User: The target is a DUF835 domain-containing protein from unclassified Theionarchaea, possibly just one domain of it. Its sequence is: MVTIVNLVTQNGGIHSCVGYFSLGLLSLSVIGGFNLGKYFSQSEDDQDTEEYHLKTGNMYLVKGKNAERSYALFADVVDQNEGLLITRKSPHQIKAAYNLTSVTAFWLSQKEEENVLYPTQLHKLAYVISETVSNQKDPVILLDGIEYLIVHNRFEQVLKQLYIIREVLSRHGGILLIPLDPEAFSEKELGFLEKESVPI

The starting binder is a nanobody, numbered sequentially along its chain: QVQLQESGGGLVQAGGSLRLSCAVSGISISTALMYWYRQAPGKQRELVAIITLEGITDYADSAKGRFTISRDNTKNTVYLQMDNLKPEDTAVYYCNAFYSFRDYWGQGTQVTVSS

The predicted pose of the binder on its target:
Amino acid sequence: MVTIVNLVTQNGGIHSCVGYFSLGLLSLSVIGGFNLGKYFSQSEDDQDTEEYHLKTGNMYLVKGKNAERSYALFADVVDQNEGLLITRKSPHQIKAAYNLTSVTAFWLSQKEEENVLYPTQLHKLAYVISETVSNQKDPVILLDGIEYLIVHNRFEQVLKQLYIIREVLSRHGGILLIPLDPEAFSEKELGFLEKESVPI
Amino acid sequence: QVQLQESGGGLVQAGGSLRLSCAVSGISISTALMYWYRQAPGKQRELVAIITLEGITDYADSAKGRFTISRDNTKNTVYLQMDNLKPEDTAVYYCNAFYSFRDYWGQGTQVTVSS
Repeated sequence: MVTIVNLVTQNGGIHSCVGYFSLGLLSLSVIGGFNLGKYFSQSEDDQDTEEYHLKTGNMYLVKGKNAERSYALFADVVDQNEGLLITRKSPHQIKAAYNLTSVTAFWLSQKEEENVLYPTQLHKLAYVISETVSNQKDPVILLDGIEYLIVHNRFEQVLKQLYIIREVLSRHGGILLIPLDPEAFSEKELGFLEKESVPI
Repeated sequence: QVQLQESGGGLVQAGGSLRLSCAVSGISISTALMYWYRQAPGKQRELVAIITLEGITDYADSAKGRFTISRDNTKNTVYLQMDNLKPEDTAVYYCNAFYSFRDYWGQGTQVTVSS
């Protein structure tokens, strides 16, 4: 799969990123950004190309049964010195799988370890995202675990924190990617989430 | 180095009031997420109140309506006003700052509410 991402800054600047992600055996030997996947995909036809237009200052819902598309997209576009990963999965495993060794990461978990955010710590979650957005130039942020947050908090509490984050993004720039499974939510819940974000 | 020092604890009769203070050095409280926690003997530490960088406050259900978190940025100090105290409020009260993605804790101040 060839992924083309156009990052549009608030000043109208455009940065294009080209990512290569092969399903199946692939990510493996995908060792470094211009890996075997890029080499093999040069001969693929155009129907395997995905193109995204991500505008800074926005929160994007990445719909799907799993978050794999979101991690691939994040890995393709993030500046690891300015990015943030908040993940339900082991950060060590994710960093190895997507070559994200330098990205700041928090494990959304109930484990007693460094760089863990408990799902009930919504204010800390919002703080970590807001500080990243306010202190870095157009960072790319992945928040994987919104379903987990809703299991541990009332939906309205989670939505309130997302609204706060959207306001910070709107003022300072940056991109927030939120993978979610639409089947895990009611139509009303999806409606509220979609009011504050752009689905992709 | 970041340091938090609580004061203002003590013994008070039920129905009374106390004001706790947390003097902070090494960081500005206007750049941190500030908390009050408490821990009664044999129980887990529990959240009491939060004040965000923006000054937004939130409270645990047990504290709503009786406790008020506030701050004075010029004194770099966070407060917990506790009114209508009950014996169940007896605990060590801790100040906590979340700053630059790390937690910093004070040593705590004892509050004892007699019936």

Where does it sit?

Advisor: Mainly on a target helix carrying H123, K124, Y127, V128 and E131, with T104 and F106 nearby. All three of the binder's CDR loops reach this site. Every structure and outcome here is a computed prediction, unchecked by experiment.

User: With the starting design as the baseline, how would Y35K/T52S fare?

Advisor: Likely worse. Binder Y35 in CDR1 grazes target K124, and T52 in CDR2 rests against target H123. The variant has no reliable placement. A lysine near K124 could bring charge repulsion, and serine removes a methyl group beside H123, so either change may contribute.

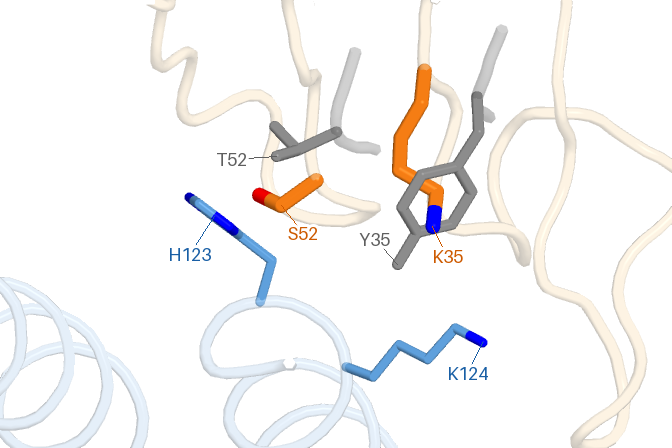
Y35K/T52S beside target H123 and K124, with old side chains in gray, new ones in orange and target residues in blue. Dashes in these pictures mark polar contacts in a single prediction; some don't hold up in repeat predictions, and the text doesn't count them.

User: Evaluate L33I/L53F against the baseline.

Advisor: It probably underperforms by a wide margin. Binder L33 in CDR1 lies across target H123, K124 and Y127, while L53 in CDR2 meets Y127. The variant's position is uncertain. Both changes stay hydrophobic, so the trouble may be shape: isoleucine branches closer to the backbone, and phenylalanine is bulkier.

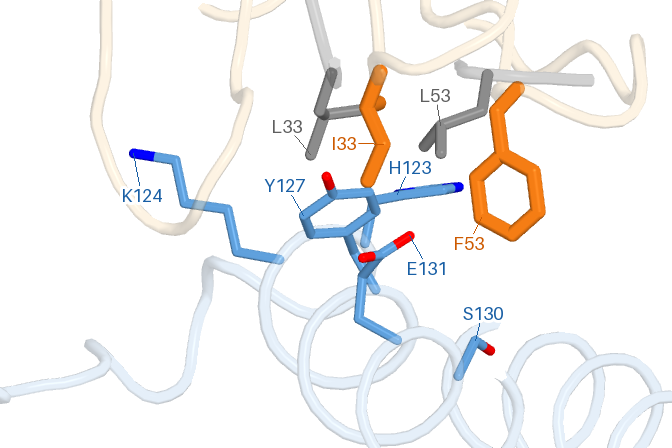
L33I/L53F with target H123, K124, Y127, S130 and E131.

User: Which way does L53Q/D103N shift affinity?

Advisor: Neither way; predicted affinity is about unchanged. Binder Q53 keeps leucine's contact with target Y127. In CDR3, neutral N103 only brushes target K124, where aspartate forms a salt bridge. Binder S100 also loses its backbone hydrogen bond to Y127, and F101 its contact with target E131. These losses seem tolerable, unless glutamine offsets them.

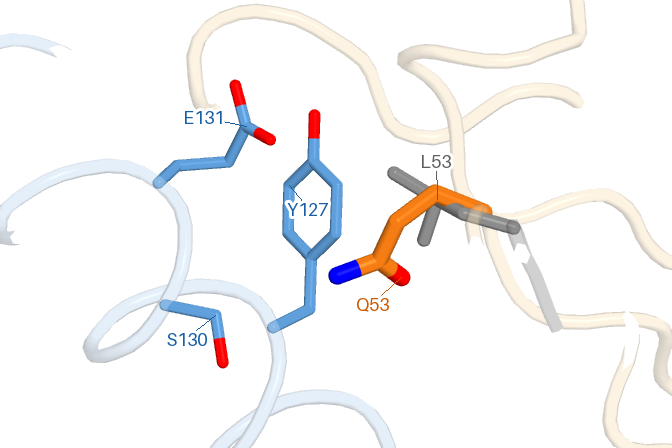
L53Q near target Y127, S130 and E131.

User: How would the binder do with D58N/F101L?

Advisor: Likely far worse. Binder D58 in CDR2 sits against target H123, and F101 in CDR3 spans target T104, F106, Y127, V128 and E131. No dependable pose emerges. Leucine may cover that broad patch less well than a ring, though removing the charge at 58 could also matter.

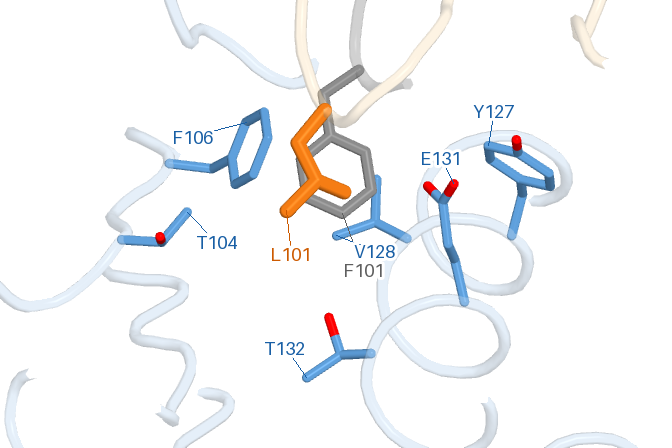
F101L among target T104, F106, Y127, V128, E131 and T132.

User: How does L53H/F101Y compare?

Advisor: It probably outperforms the baseline, and it takes over that role. Binder H53 still meets target Y127. Y101 keeps a ring against target F106 and V128 and adds a hydrogen bond to T132, although its other contacts recede and binder S100 loses its backbone bond to Y127. The new hydroxyl is a plausible source of the gain, but histidine may share the credit.

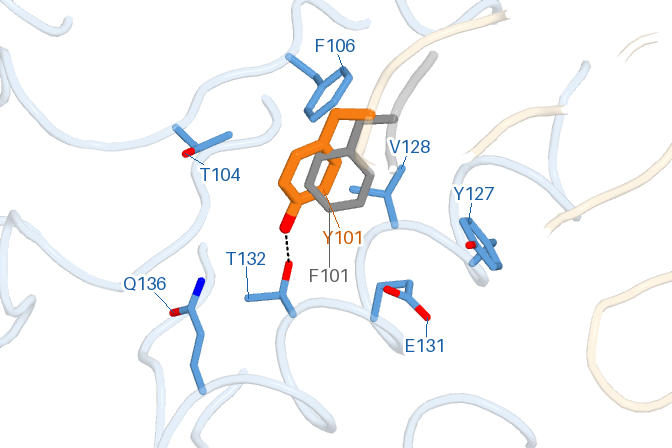
F101Y with target T104, F106, Y127, V128, E131, T132 and Q136.

User: Predict the effect of I50Y/F98Q on affinity.

Advisor: Sharply downward, in the prediction. Binder I50 in CDR2 only skims target H123, whereas F98 in CDR3 lies against target K124, Y127 and V128. The variant cannot be placed with confidence. Glutamine probably suits that largely nonpolar surface poorly, and tyrosine may crowd position 50.

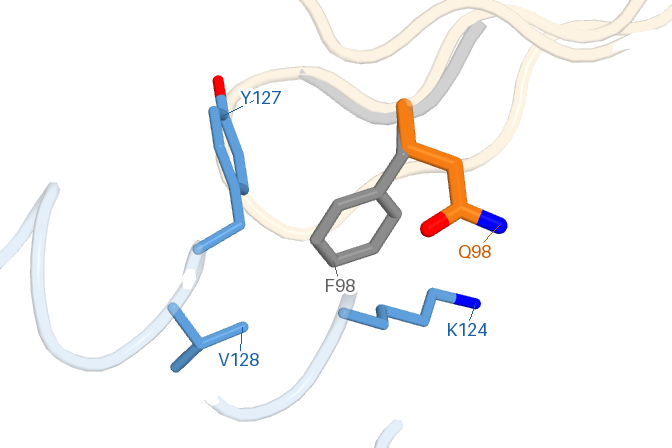
F98Q by target K124, Y127 and V128, with the variant laid onto the earlier design's pose.

User: Were the binder to carry I50V/F98G, how would it fare?

Advisor: Likely much worse, again without a reliable pose. Valine merely trims a side chain at the margin of target H123, while glycine removes the whole ring facing K124, Y127 and V128. That makes F98G the stronger suspect, though it is not isolated.

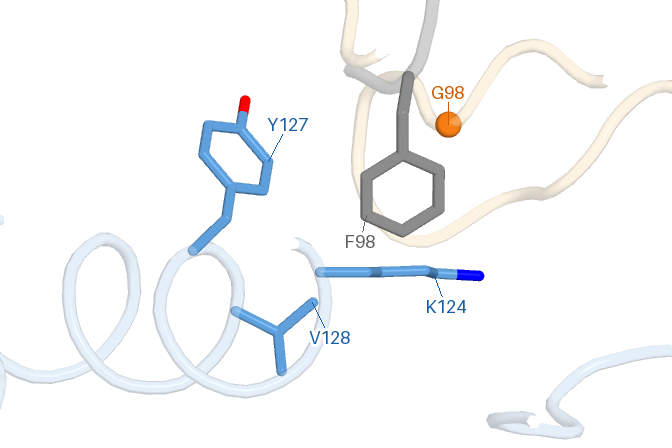
F98G opposite target K124, Y127 and V128.

User: Evaluate T52N/D58N.

Advisor: It probably falls far short of the baseline. Binder T52 and D58 both lean on target H123, and with asparagines there the pose becomes uncertain. D58N has now appeared in two large predicted losses, so the acid may matter, but each time another change comes with it.

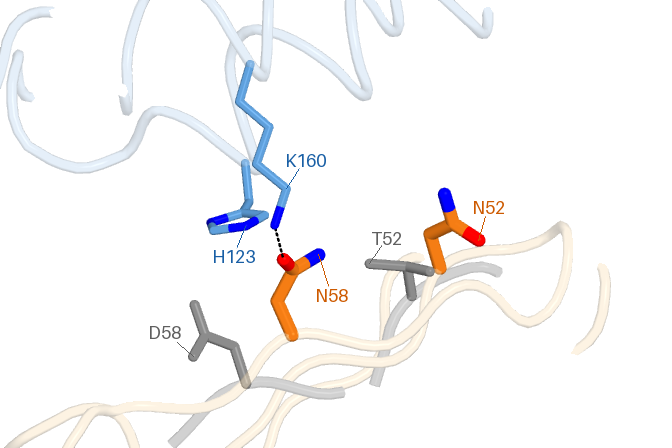
T52N/D58N with target H123 and K160.

User: Where does Y99F/S100T move affinity?

Advisor: Downward; affinity likely drops. Both CDR3 residues sit at the fringe of target Y127. Binder F99 keeps that light touch, while T100 has no lasting contact. Such small differences do not really explain the decline.

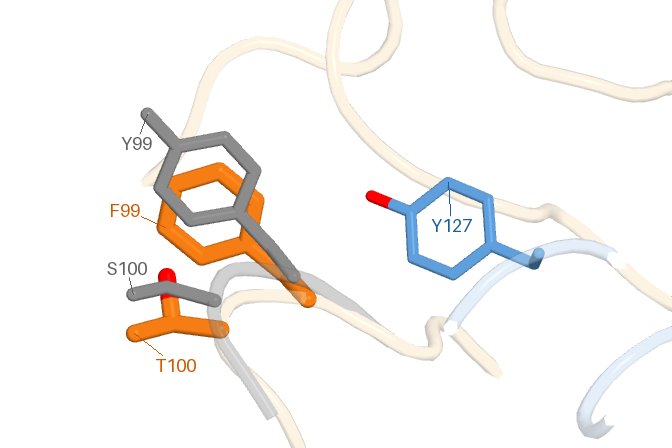
Y99F/S100T beside target Y127.

User: How would T57I/Y99K fare?

Advisor: Likely better, and it becomes the baseline. Binder position 57 in CDR2 stays clear of the target with either residue. K99 still grazes target Y127 and now also E131, while binder S100 gains backbone and side-chain hydrogen bonds to E131. Binder D58 slips away from target H123. A positive charge near the glutamate may help, though no salt bridge appears and I57 could act indirectly.

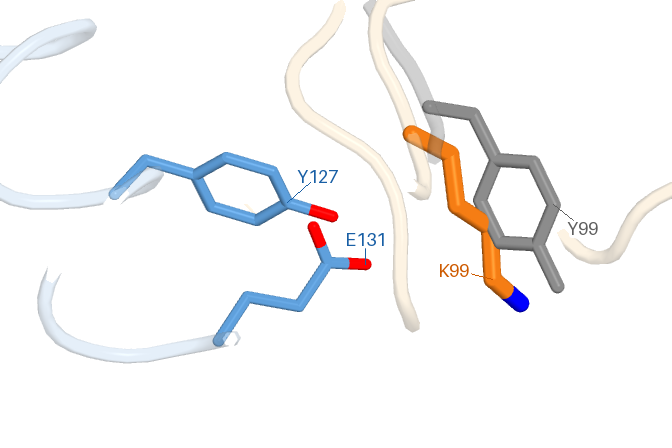
Y99K near target Y127 and E131.

User: Assess I29V/I50G against that baseline.

Advisor: It probably outperforms it, so both changes carry forward. Binder position 29 in CDR1 makes no steady contact before or after, and G50 gives up isoleucine's contact with target H123. Elsewhere, binder Y35 settles against target K124, and framework Y37 meets target Y118 and hydrogen-bonds to Q121. The hydrogen bonds from binder T31 to Y127 and from S100 to E131 disappear. Removing bulk at 50 may let the framework come closer.

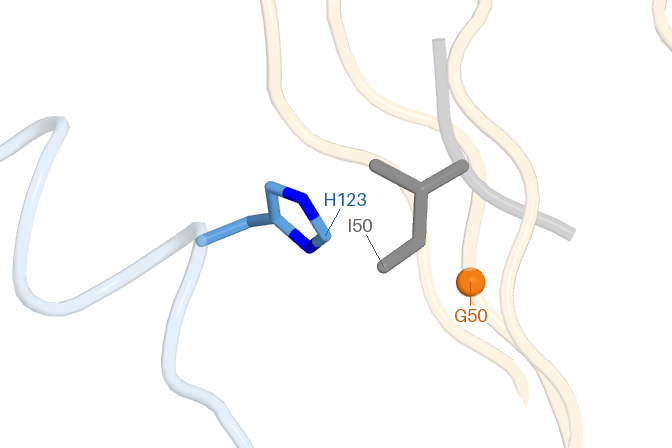
I50G beside target H123.

User: In which direction does T52L/D58S shift affinity?

Advisor: Steeply downward, as modelled. Binder L52 still contacts target H123, but S58 loses the aspartate's faint touch there. Farther away, framework Q39 loses a hydrogen bond to target E112, and L47 parts from target Q121. Changes beside H123 may therefore disturb how the framework sits.

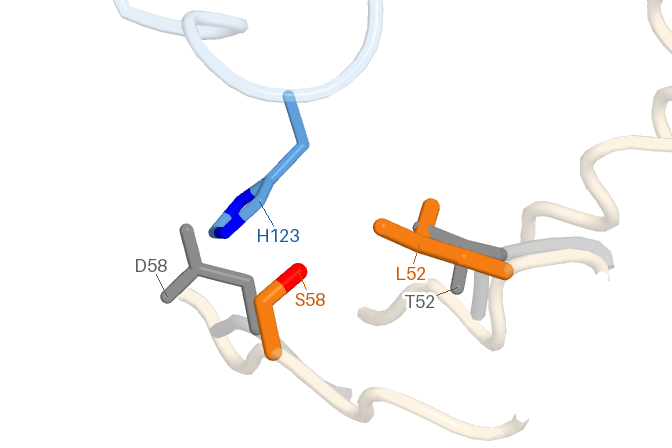
T52L/D58S around target H123.

User: How would the binder fare with L33I/Y101G?

Advisor: Likely far worse. In the baseline, binder L33 contacts target K124 and Y127, while Y101 covers T104, F106 and V128 and hydrogen-bonds to T132. The variant finds no convincing placement. Glycine offers neither ring nor hydroxyl, but L33I also appears in an earlier large loss, so both are suspect.

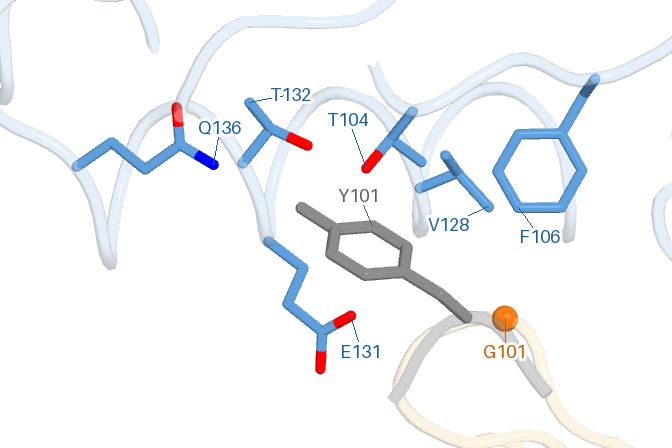
Y101G facing target T104, F106, V128, E131, T132 and Q136.

User: Evaluate T31V/D103L.

Advisor: It probably underperforms heavily. Binder T31 in CDR1 just brushes target Y127, and D103 forms the salt bridge with K124. The new pose is unresolved. Since the variant with N103 holds level, losing the bridge is an incomplete explanation. Leucine may be unwelcome beside a charged lysine, or the threonine hydroxyl may matter.

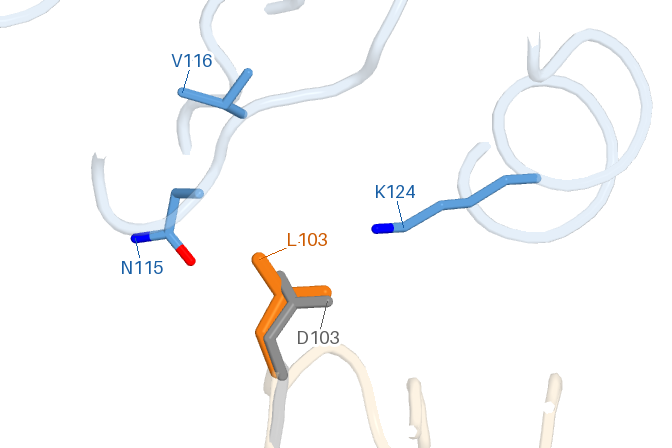
D103L with target N115, V116 and K124, the variant laid onto the earlier design's pose.

User: Predict how G50I/Y101F moves affinity.

Advisor: Downward; affinity likely drops a long way. Both changes restore starting residues. Binder I50 meets target H123 again, and F101 keeps the contacts with T104, F106 and V128 but cannot hydrogen-bond to T132.

The pose shifts. Binder T31 regains its backbone bond to target Y127, L33 reaches H123, and E54 forms a salt bridge with target R171. However, binder Y35 leaves K124, and Y37 leaves Y118 and Q121. This supports the idea that bulk at 50 holds the framework away, though the missing hydroxyl may contribute too.

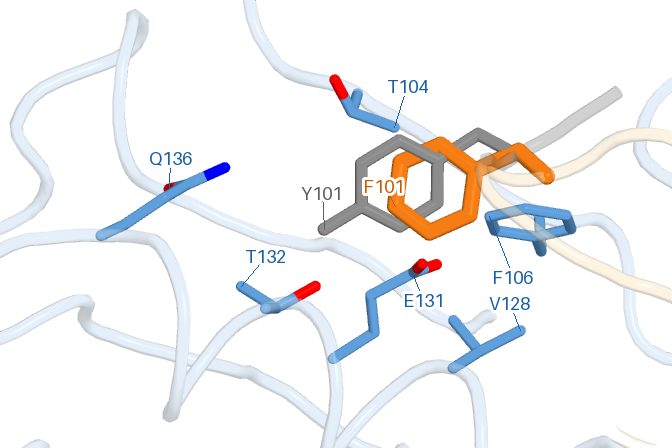
Y101F with target T104, F106, V128, E131, T132 and Q136.

User: How would L33F/S100L fare?

Advisor: Likely on par, so the baseline stays. Binder F33 keeps the contacts with target K124 and Y127 and adds H123, while L100, like serine, only skims Y127. Binder L47 reaches target Y118, and Y101 gains a hydrogen bond to the backbone of T132. A ring seems to fit at 33, but the extra contacts bring no clear predicted gain.

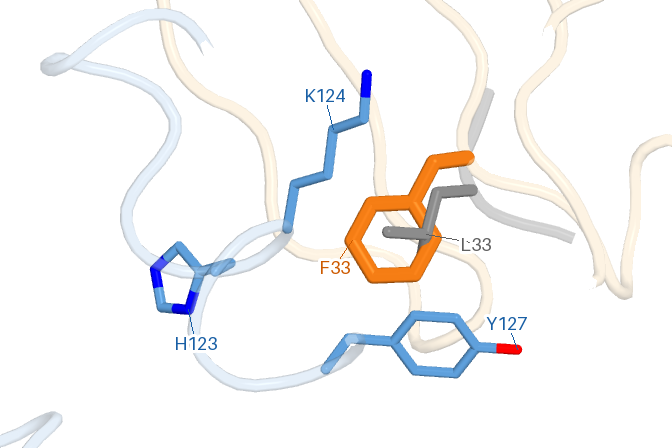
L33F against target H123, K124 and Y127.

User: Evaluate L33R/F98W.

Advisor: It probably does much worse than the baseline. Binder L33 and F98 both contact target K124 and Y127, with F98 also reaching F106 and V128. The variant has no trustworthy pose. Arginine may repel K124, and tryptophan may be too large for phenylalanine's space.

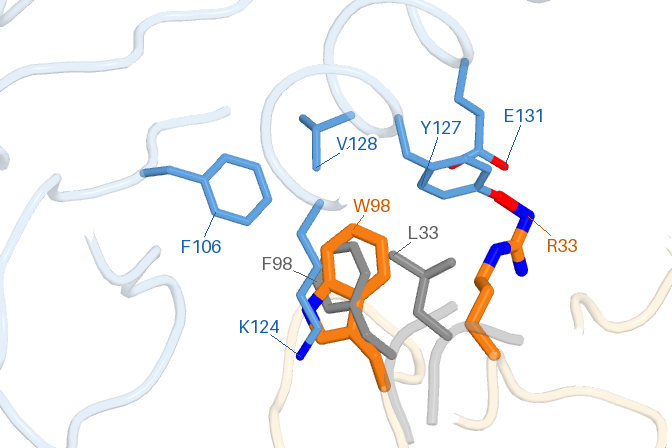
L33R/F98W with target F106, K124, Y127, V128 and E131.

User: Which design is best overall?

Advisor: The one carrying I29V/I50G/L53H/T57I/Y99K/F101Y. It is predicted to be far better than the start, with moderate confidence in its interface: QVQLQESGGGLVQAGGSLRLSCAVSGISVSTALMYWYRQAPGKQRELVAGITHEGIIDYADSAKGRFTISRDNTKNTVYLQMDNLKPEDTAVYYCNAFKSYRDYWGQGTQVTVSS

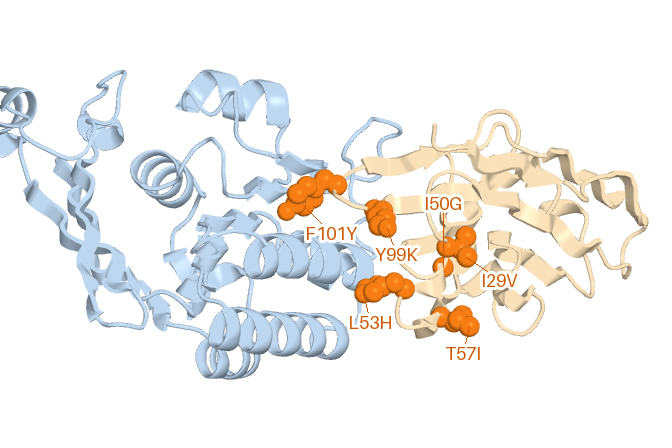
The final complex, with the target in pale blue, the binder in pale orange and side chains that differ from the start as orange spheres.

User: What does this target want from a binder?

Advisor: The predictions favor aromatic coverage of the helix and neighboring F106. Binder F98 spans target F106, K124, Y127 and V128, and Y101 pairs a ring with a hydrogen bond to T132. Leucine or phenylalanine suits binder position 33, against K124 and Y127. Position 53, also against Y127, accommodates polar histidine or glutamine. Binder T52 and I56 contact target H123, and D103 pairs with K124, although asparagine seems tolerable there.

They also favor glycine at binder position 50, apparently making room for a wider interface. Binder Y35 then meets target K124, Y37 meets Y118 and Q121, and L47 meets Q121. Framework Q39 hydrogen-bonds to target E112, and R45 makes backbone hydrogen bonds with E112 and Y118. Lysine at binder 99, near target E131, may help.

Because every variant pairs two changes, the cautions are inferences. The predictions argue against replacing F98, removing the ring at 101, restoring bulk at 50, altering T52 or D58, using isoleucine at 33 or leucine at 103, and putting positive charge at 33 or 35 beside target K124.